Mutating a minibinder against a Bifidobacterium cupin

The target is a cupin type-2 domain-containing protein from Bifidobacterium.

Target sequence: MHREAAYAKYFIGQSYLAPLVSGKEVNVSNVTFEAGCRNNWHIHHKACQILIAVGGRGYYQEWGKEPVELNPGDVVYVATETKHWHGAAPDSDFAHIAIMNAVDGASNEWLEPVEAEYDALR

Starting binder: QNHIIFVFPPDDLDKEVVKILIKALEQLIESLKQIRKRYGDKMPPSALRRLNFLIDIAEELLEVLRSQ

Predicted complex (target, then binder):
């Protein structure tokens, strides 16, 4: 699998992305996070996202809510315009499938790194 | 066995989003099954187990979405 160089600056730690489906209506990827790795707070504009946890242990958090642990078999629906982050637990790698609808004009807005909220996790 | 758990219940899903997700899962499952068919005999056992798990989870989610 390949590290996404264009997105590395929006992550703390090491992650890997493997595209699986690049369709006219949908994109599907397998994303793997090394222990401690997580993306910045971010928003998907116009597009929604489904995360399917398939390995290890991770976390997902929406702005203003408590973080939620993700274990294999857990599914997260990320509605459009939702400020959120996700990544691996501090002591485990984490792998998930990401499904995202392909919509004209969709974009990702990358925001601040996740530090204090992450430091409180176990 | 393995049961998918929505962290946020799917009752909030838009009908058009569900249609897109069903199509995405169908394409994903087909892609994974082609990889298994082409390379499965050459994979380490651990990689094959992981591939089978991915297929199983994707199929389960697909059935959940189709039952909506």
């Amino acid at each position: 699998m390949h590290r996404e160089a264009a997105y590395a600056k929006y992550f703390i730690g090491q992650s890997y992305l493997a595209p699986l489906v690049s369709g006219k209506e949908v994109n599907v990827s397998n994303v793997t996070f090394e222990a401690g790795c997580r993306n910045n707070w971010h928003i998907h504009h116009k597009a929604c996202q489904i995360l399917i946890a398939v390995g290890g242990r991770g976390y997902y958090q929406e702005w203003g809510k408590e973080p939620v642990e993700l274990n294999p078999g857990d599914v997260v629906y990320v509605a459009t315009e939702t400020k959120h982050w996700h990544g691996a637990a501090p002591d485990s790698d984490f792998a998930h499938i990401a499904i995202m609808n392909a919509v004209d004009g969709a974009s990702n807005e990358w925001l601040e790194p996740v530090e204090a909220e992450y430091d409180a996790l176990r | 066995q393995n049961h998918i758990i929505f962290v946020f219940p799917p009752d909030d899903l838009d009908k058009e989003v569900v249609k897109i997700l069903i199509k995405a899962l169908e394409q994903l499952i087909e892609s994974l099954k082609q990889i298994r068919k082409r390379y499965g005999d050459k994979m380490p056992p651990s990689a094959l187990r992981r591939l089978n798990f991915l297929i199983d989870i994707a199929e389960e989610l697909l059935e959940v979405l189709r039952s909506q």

All structures and binding effects here come from computation, and none has been measured in an experiment.

The first candidate, A47E/I57M, is predicted to stick to the target less well than the starting binder, our initial baseline. Both positions lie in the binder's second helix, where A47 makes no steady contact and I57 only grazes the target's I52 and G73. The variant cannot be placed reliably, so its contacts offer no explanation.

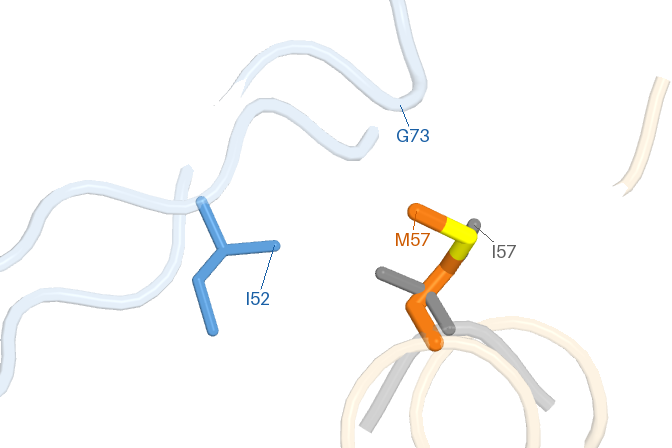
I57M near target I52 and G73, with the old side chain gray, the new one orange and target residues blue. Throughout, dashed lines are the polar contacts of just the one model drawn; the description keeps to bonds found in a majority of the models.

K23I/F53H also comes out weaker than the baseline in the prediction. K23, in the first helix, forms a salt bridge with the target's E25, and F53, in the second, rests against the target's V54 and P72. Giving up a charge pair and a hydrophobic contact together may be the cost, though the variant's position is uncertain.

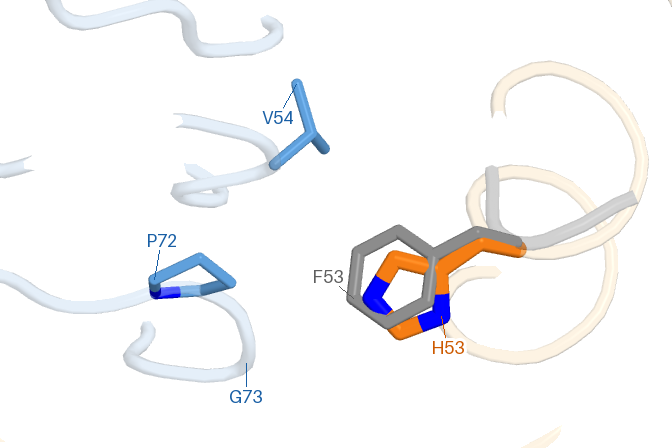
F53H near target V54, P72 and G73.

A47E alone likely disfavors complex formation. The alanine has no stable partner on the target and the glutamate variant has no dependable modelled position, so the reason is unclear.

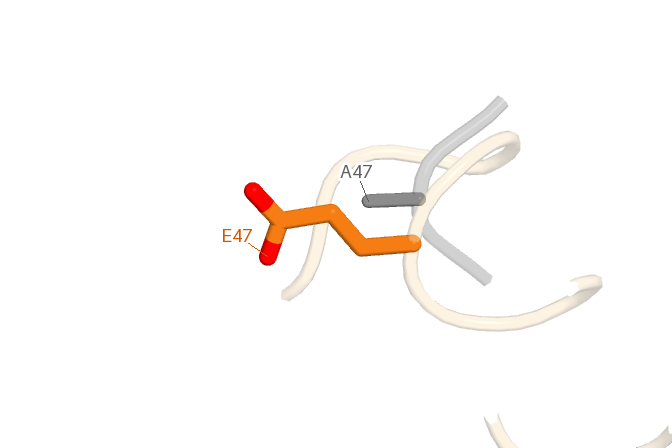
A47E, with no target residue close enough to draw.

Following I5R/V7I/I20L, the binder is predicted to bind more strongly. Positions 5 and 7 sit on its strand, which pairs with the target through backbone hydrogen bonds to G73 and V75. R5 keeps these and adds a salt bridge to the target's D74. The larger I7 retains valine's contacts with target V68 and V76 and also touches D74 and V75.

In the first helix, L20 extends beyond the target's N101 to E25 and V26, while the binder's P10 meets target Y77. Any of these additions could contribute, and all three mutations enter the baseline.

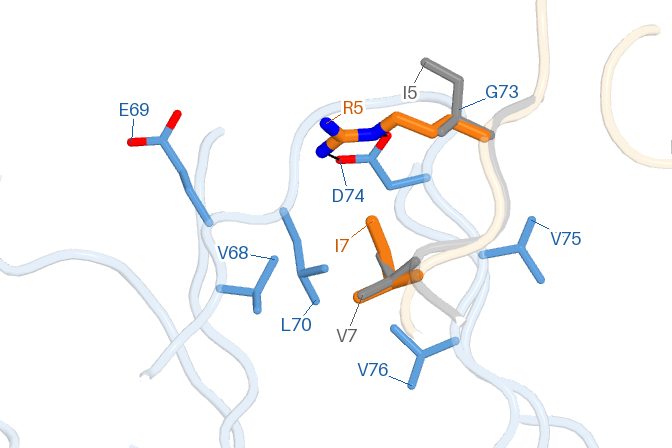
V7I and I5R beside target V68, D74, V75 and V76.

For L21K/L28D/F53I, the modelled interface binds far worse. The binder's L21 normally lies against target I50, L28 against target L20 and V28, and F53 against target V54 and P72. No reliable complex emerges, but burying charges is expensive, and putting lysine and aspartate on this greasy face is a plausible cause.

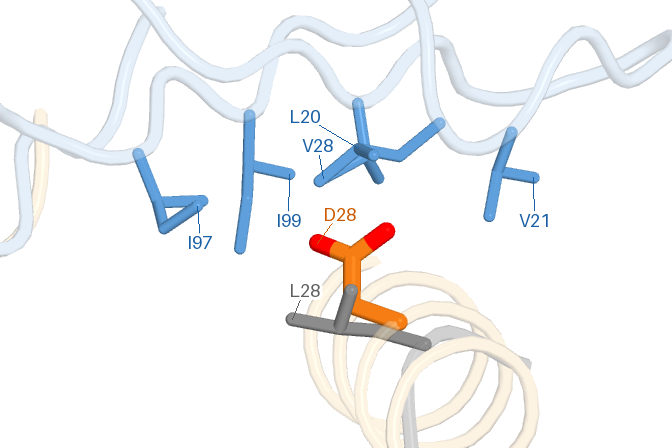
L28D, laid onto the earlier design's pose, near target L20, V28 and I97.

Relative to the baseline, V17I/A24V greatly weakens the predicted association. In the first helix, V17 touches the target's C48, and A24 fits against its V26 and I99. Both replacements are hydrophobic but bulkier, so crowding may be responsible, although the model cannot settle on a placement.

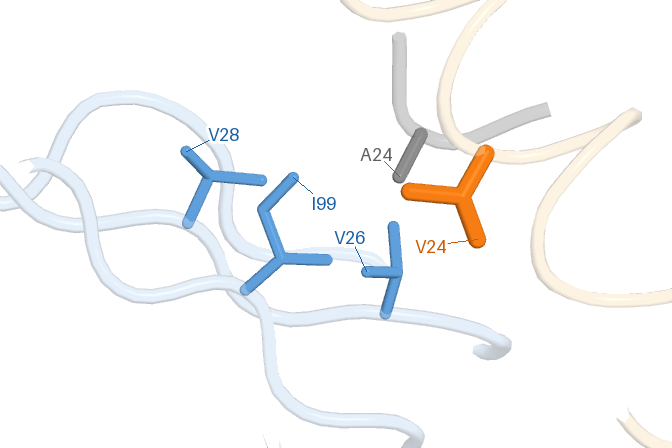
A24V near target V26, V28 and I99.

The binder bearing Q27M/A47E is expected to hold the target better than the baseline. M27, in the first helix, touches the target's V21 as glutamine did, and its nonpolar side chain may suit valine better. E47 still has no steady partner. A47E fared worse alone on the starting binder, which makes Q27M the tempting explanation, but it is never tested separately. Both mutations are carried forward.

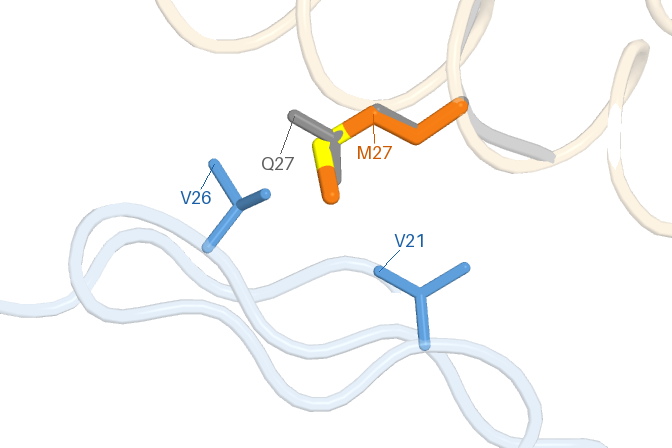
Q27M beside target V21 and V26.

K23I/M27E is about equivalent to the baseline in computed binding. I23 gives up the salt bridge and merely brushes the target's E25, while E27 still reaches target V21. Elsewhere, the binder's R5 loses some contact with target E69 and D74, and its L54 gains contact with target V54. Neither the salt bridge nor the methionine looks essential, but the baseline stays.

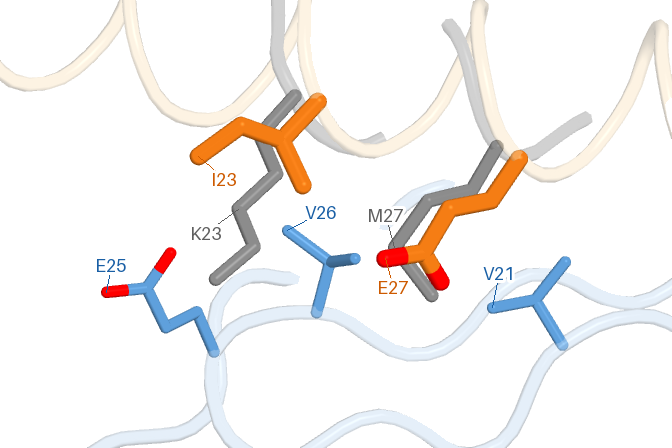
M27E and K23I near target V21, E25 and V26.

F53H/I57M likely favors complex formation. H53 loses phenylalanine's contacts with the target's V54 and P72, but the long, flexible M57 takes over that patch and touches G73, which isoleucine only skimmed. The binder's S31 gains a hydrogen bond to the backbone of target L20, its L32 meets the same residue, and its L54 meets target V54. Meanwhile, its V17 and L25 lose contact with target C48 and I99, respectively.

Each mutation appeared earlier in a losing pair, so the handover from position 53 to 57 may depend on having both, though the baseline has changed too. The pair is kept.

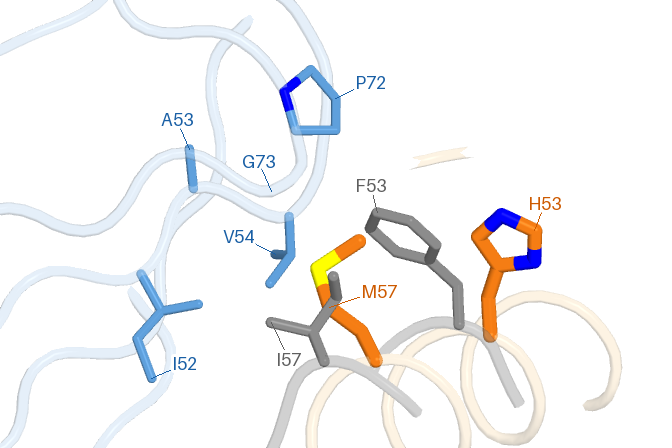
I57M and F53H around target V54, P72 and G73.

With I4F, the binder is predicted to bind much more strongly. Just before the binder's strand, I4 scarcely reaches the target's G73 and V75, whereas F4 settles against G73. Glycine has no side chain, which plausibly lets a flat ring lie close to its backbone. The binder's I7 also gains a backbone hydrogen bond with target Y77, extending the strand pairing, although M57 lets go of target G73 and L61 of target V75. This single mutation earns the credit and joins the baseline.

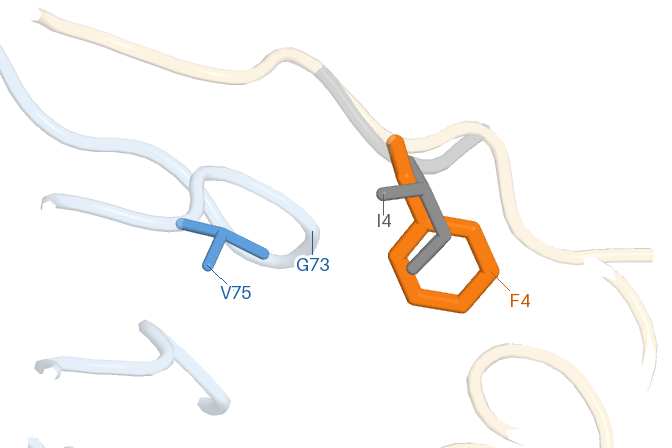
I4F beside target G73 and V75.

The F8H/L25P variant has a far poorer interface in the model. In the loop after the strand, F8 leans on the target's V76, while H8 only brushes its E62 and Y77. L25 had just a faint contact with target I52, and P25 has none that lasts. The binder's M57 also loses target P72. Proline interrupts helical hydrogen bonding, so distortion of the first helix may matter more than the lost contacts.

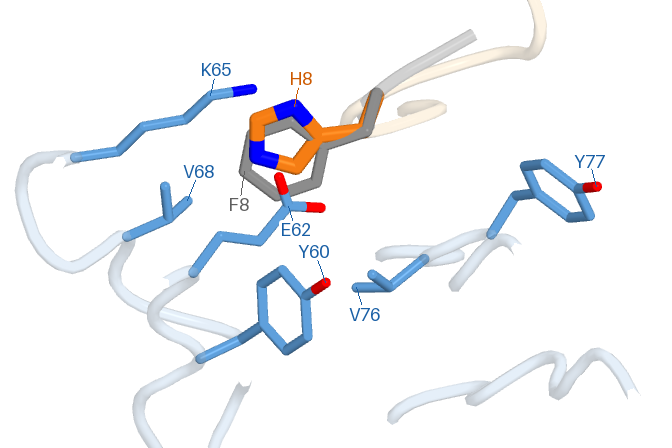
F8H among target E62, V76 and Y77.

F8L/L51M leaves the predicted association about where it was. L8 loses the target's V76 and only grazes its Y77, and position 51, in the second helix, makes no steady contact with either side chain. The binder's K23 and M27 also loosen against target E25 and V26. The ring at position 8 appears dispensable, and the baseline is unchanged.

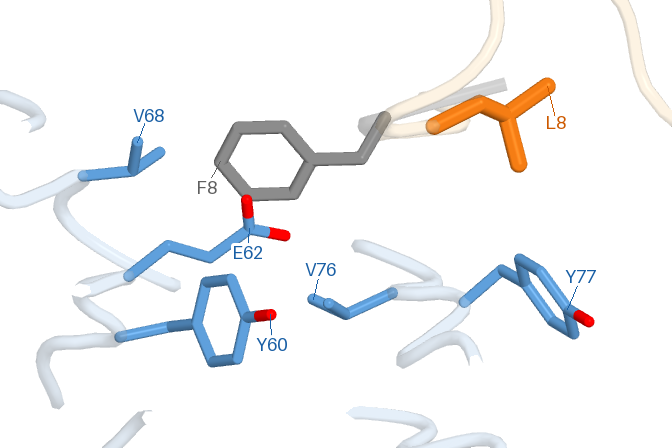
F8L near target V76 and Y77.

The binder carrying K23I/L54I should stick about as well as the baseline, according to the model. The salt bridge to target E25 goes again, while I54 keeps leucine's contacts with target V54 and I97, as suits a similarly sized hydrophobe. The binder's H53 gains a hydrogen bond to the backbone of target V54, and M27 slips off target V26. Neither mutation is adopted.

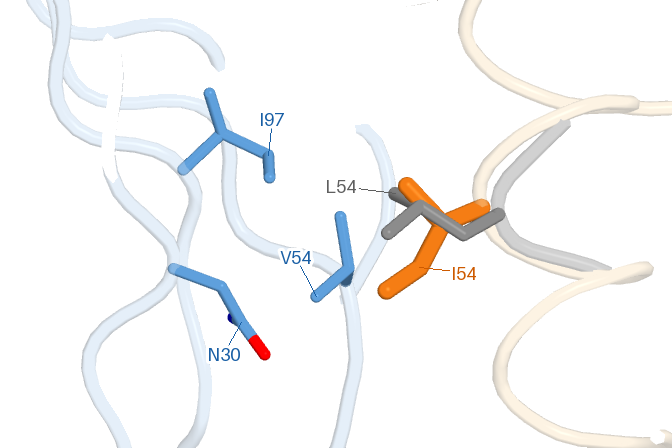
L54I near target N30, V54 and I97.

S31L/L54P is far weaker than the baseline by prediction. In the first helix, L31 trades serine's hydrogen bond to the backbone of target L20 for a nonpolar contact. P54 abandons target V54 and I97 and may bend the second helix. The binder's F8, M27 and L32 lose contacts too, suggesting a widespread disturbance, though the two mutations cannot be separated.

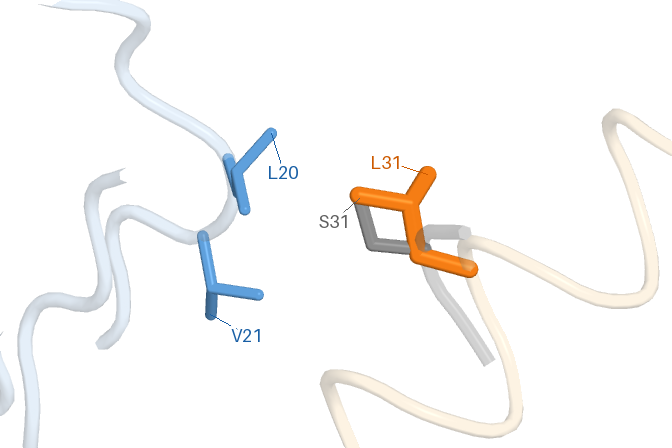
S31L beside target L20 and V21.

V17A/L20N/K23F likely disfavors complex formation by a wide margin. Along the first helix, it shrinks the side chain against target Y77, makes the one against target V26 and N101 polar, and removes the salt bridge to target E25. That bridge has been lost before at little cost, so reduced hydrophobic contact or the bulky F23 seems more suspect. Without a trustworthy placement, this remains a guess.

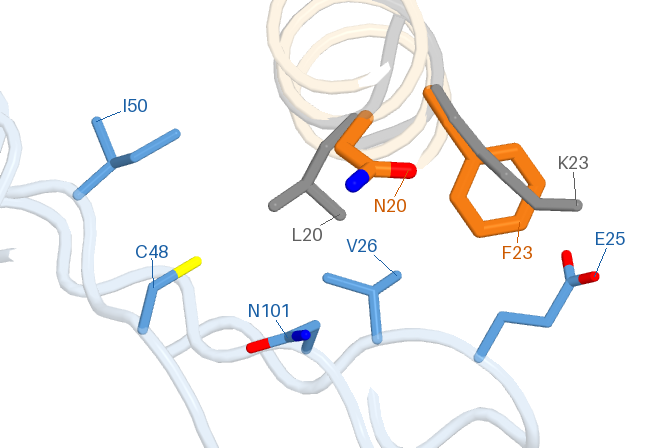
L20N and K23F, laid onto the earlier design's pose, near target E25, V26 and N101.

After F8Y/E47S, the binder is expected to bind about as strongly as before. Y8 moves from the target's V76 to its Y60, E62 and K65, more polar surroundings that may suit a hydroxyl group, and the binder's P10 meets target Y77. S47, like E47, has no steady partner. The new contacts bring no clear gain, so the baseline stands.

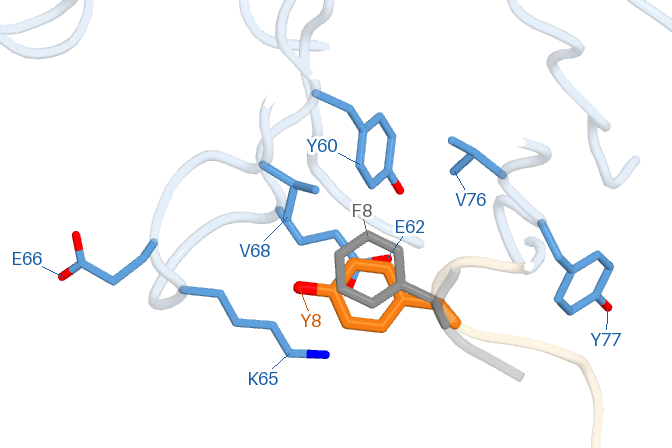
F8Y near target Y60, E62, K65 and V76.

The best design overall is therefore the one reached with I4F, carrying I4F/I5R/V7I/I20L/Q27M/A47E/F53H/I57M. It is predicted to bind far better than the starting binder, with a confidently modelled interface.

Final binder: QNHFRFIFPPDDLDKEVVKLLIKALEMLIESLKQIRKRYGDKMPPSELRRLNHLIDMAEELLEVLRSQ

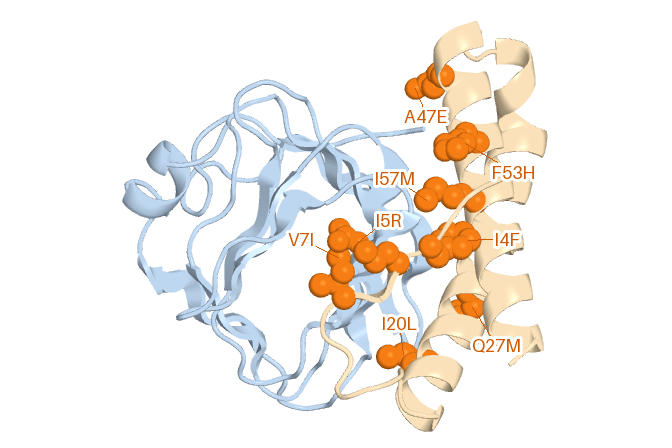
The final complex, with the target pale blue, the binder pale orange and the mutated side chains as orange spheres.

The predictions favor a binder whose strand, at positions 5 to 7, pairs with the backbone of target G73, V75 and Y77. The clearest single gain is a phenylalanine at binder position 4, over target G73. Arginine at 5 complements target D74, and isoleucine at 7 covers target V76, though these arrived together.

They also favor a largely nonpolar helical face. Binder V17, L20, L21, A24, L28 and L32 cover the target's Y77, V26, I50, I99, V28 and L20, with S31 adding a hydrogen bond. In the second helix, leucine or isoleucine at 54 meets target V54 and I97, methionine at 57 (alongside H53) reaches target P72, and L61 meets target I52.

Binder positions 8, 23, 27, 47 and 51 tolerate some substitutions in the later baselines. The changes to avoid, each seen only in combination, are charges at 21 and 28, extra bulk at 17 and 24, smaller or polar side chains at 17 and 20, and proline within either helix.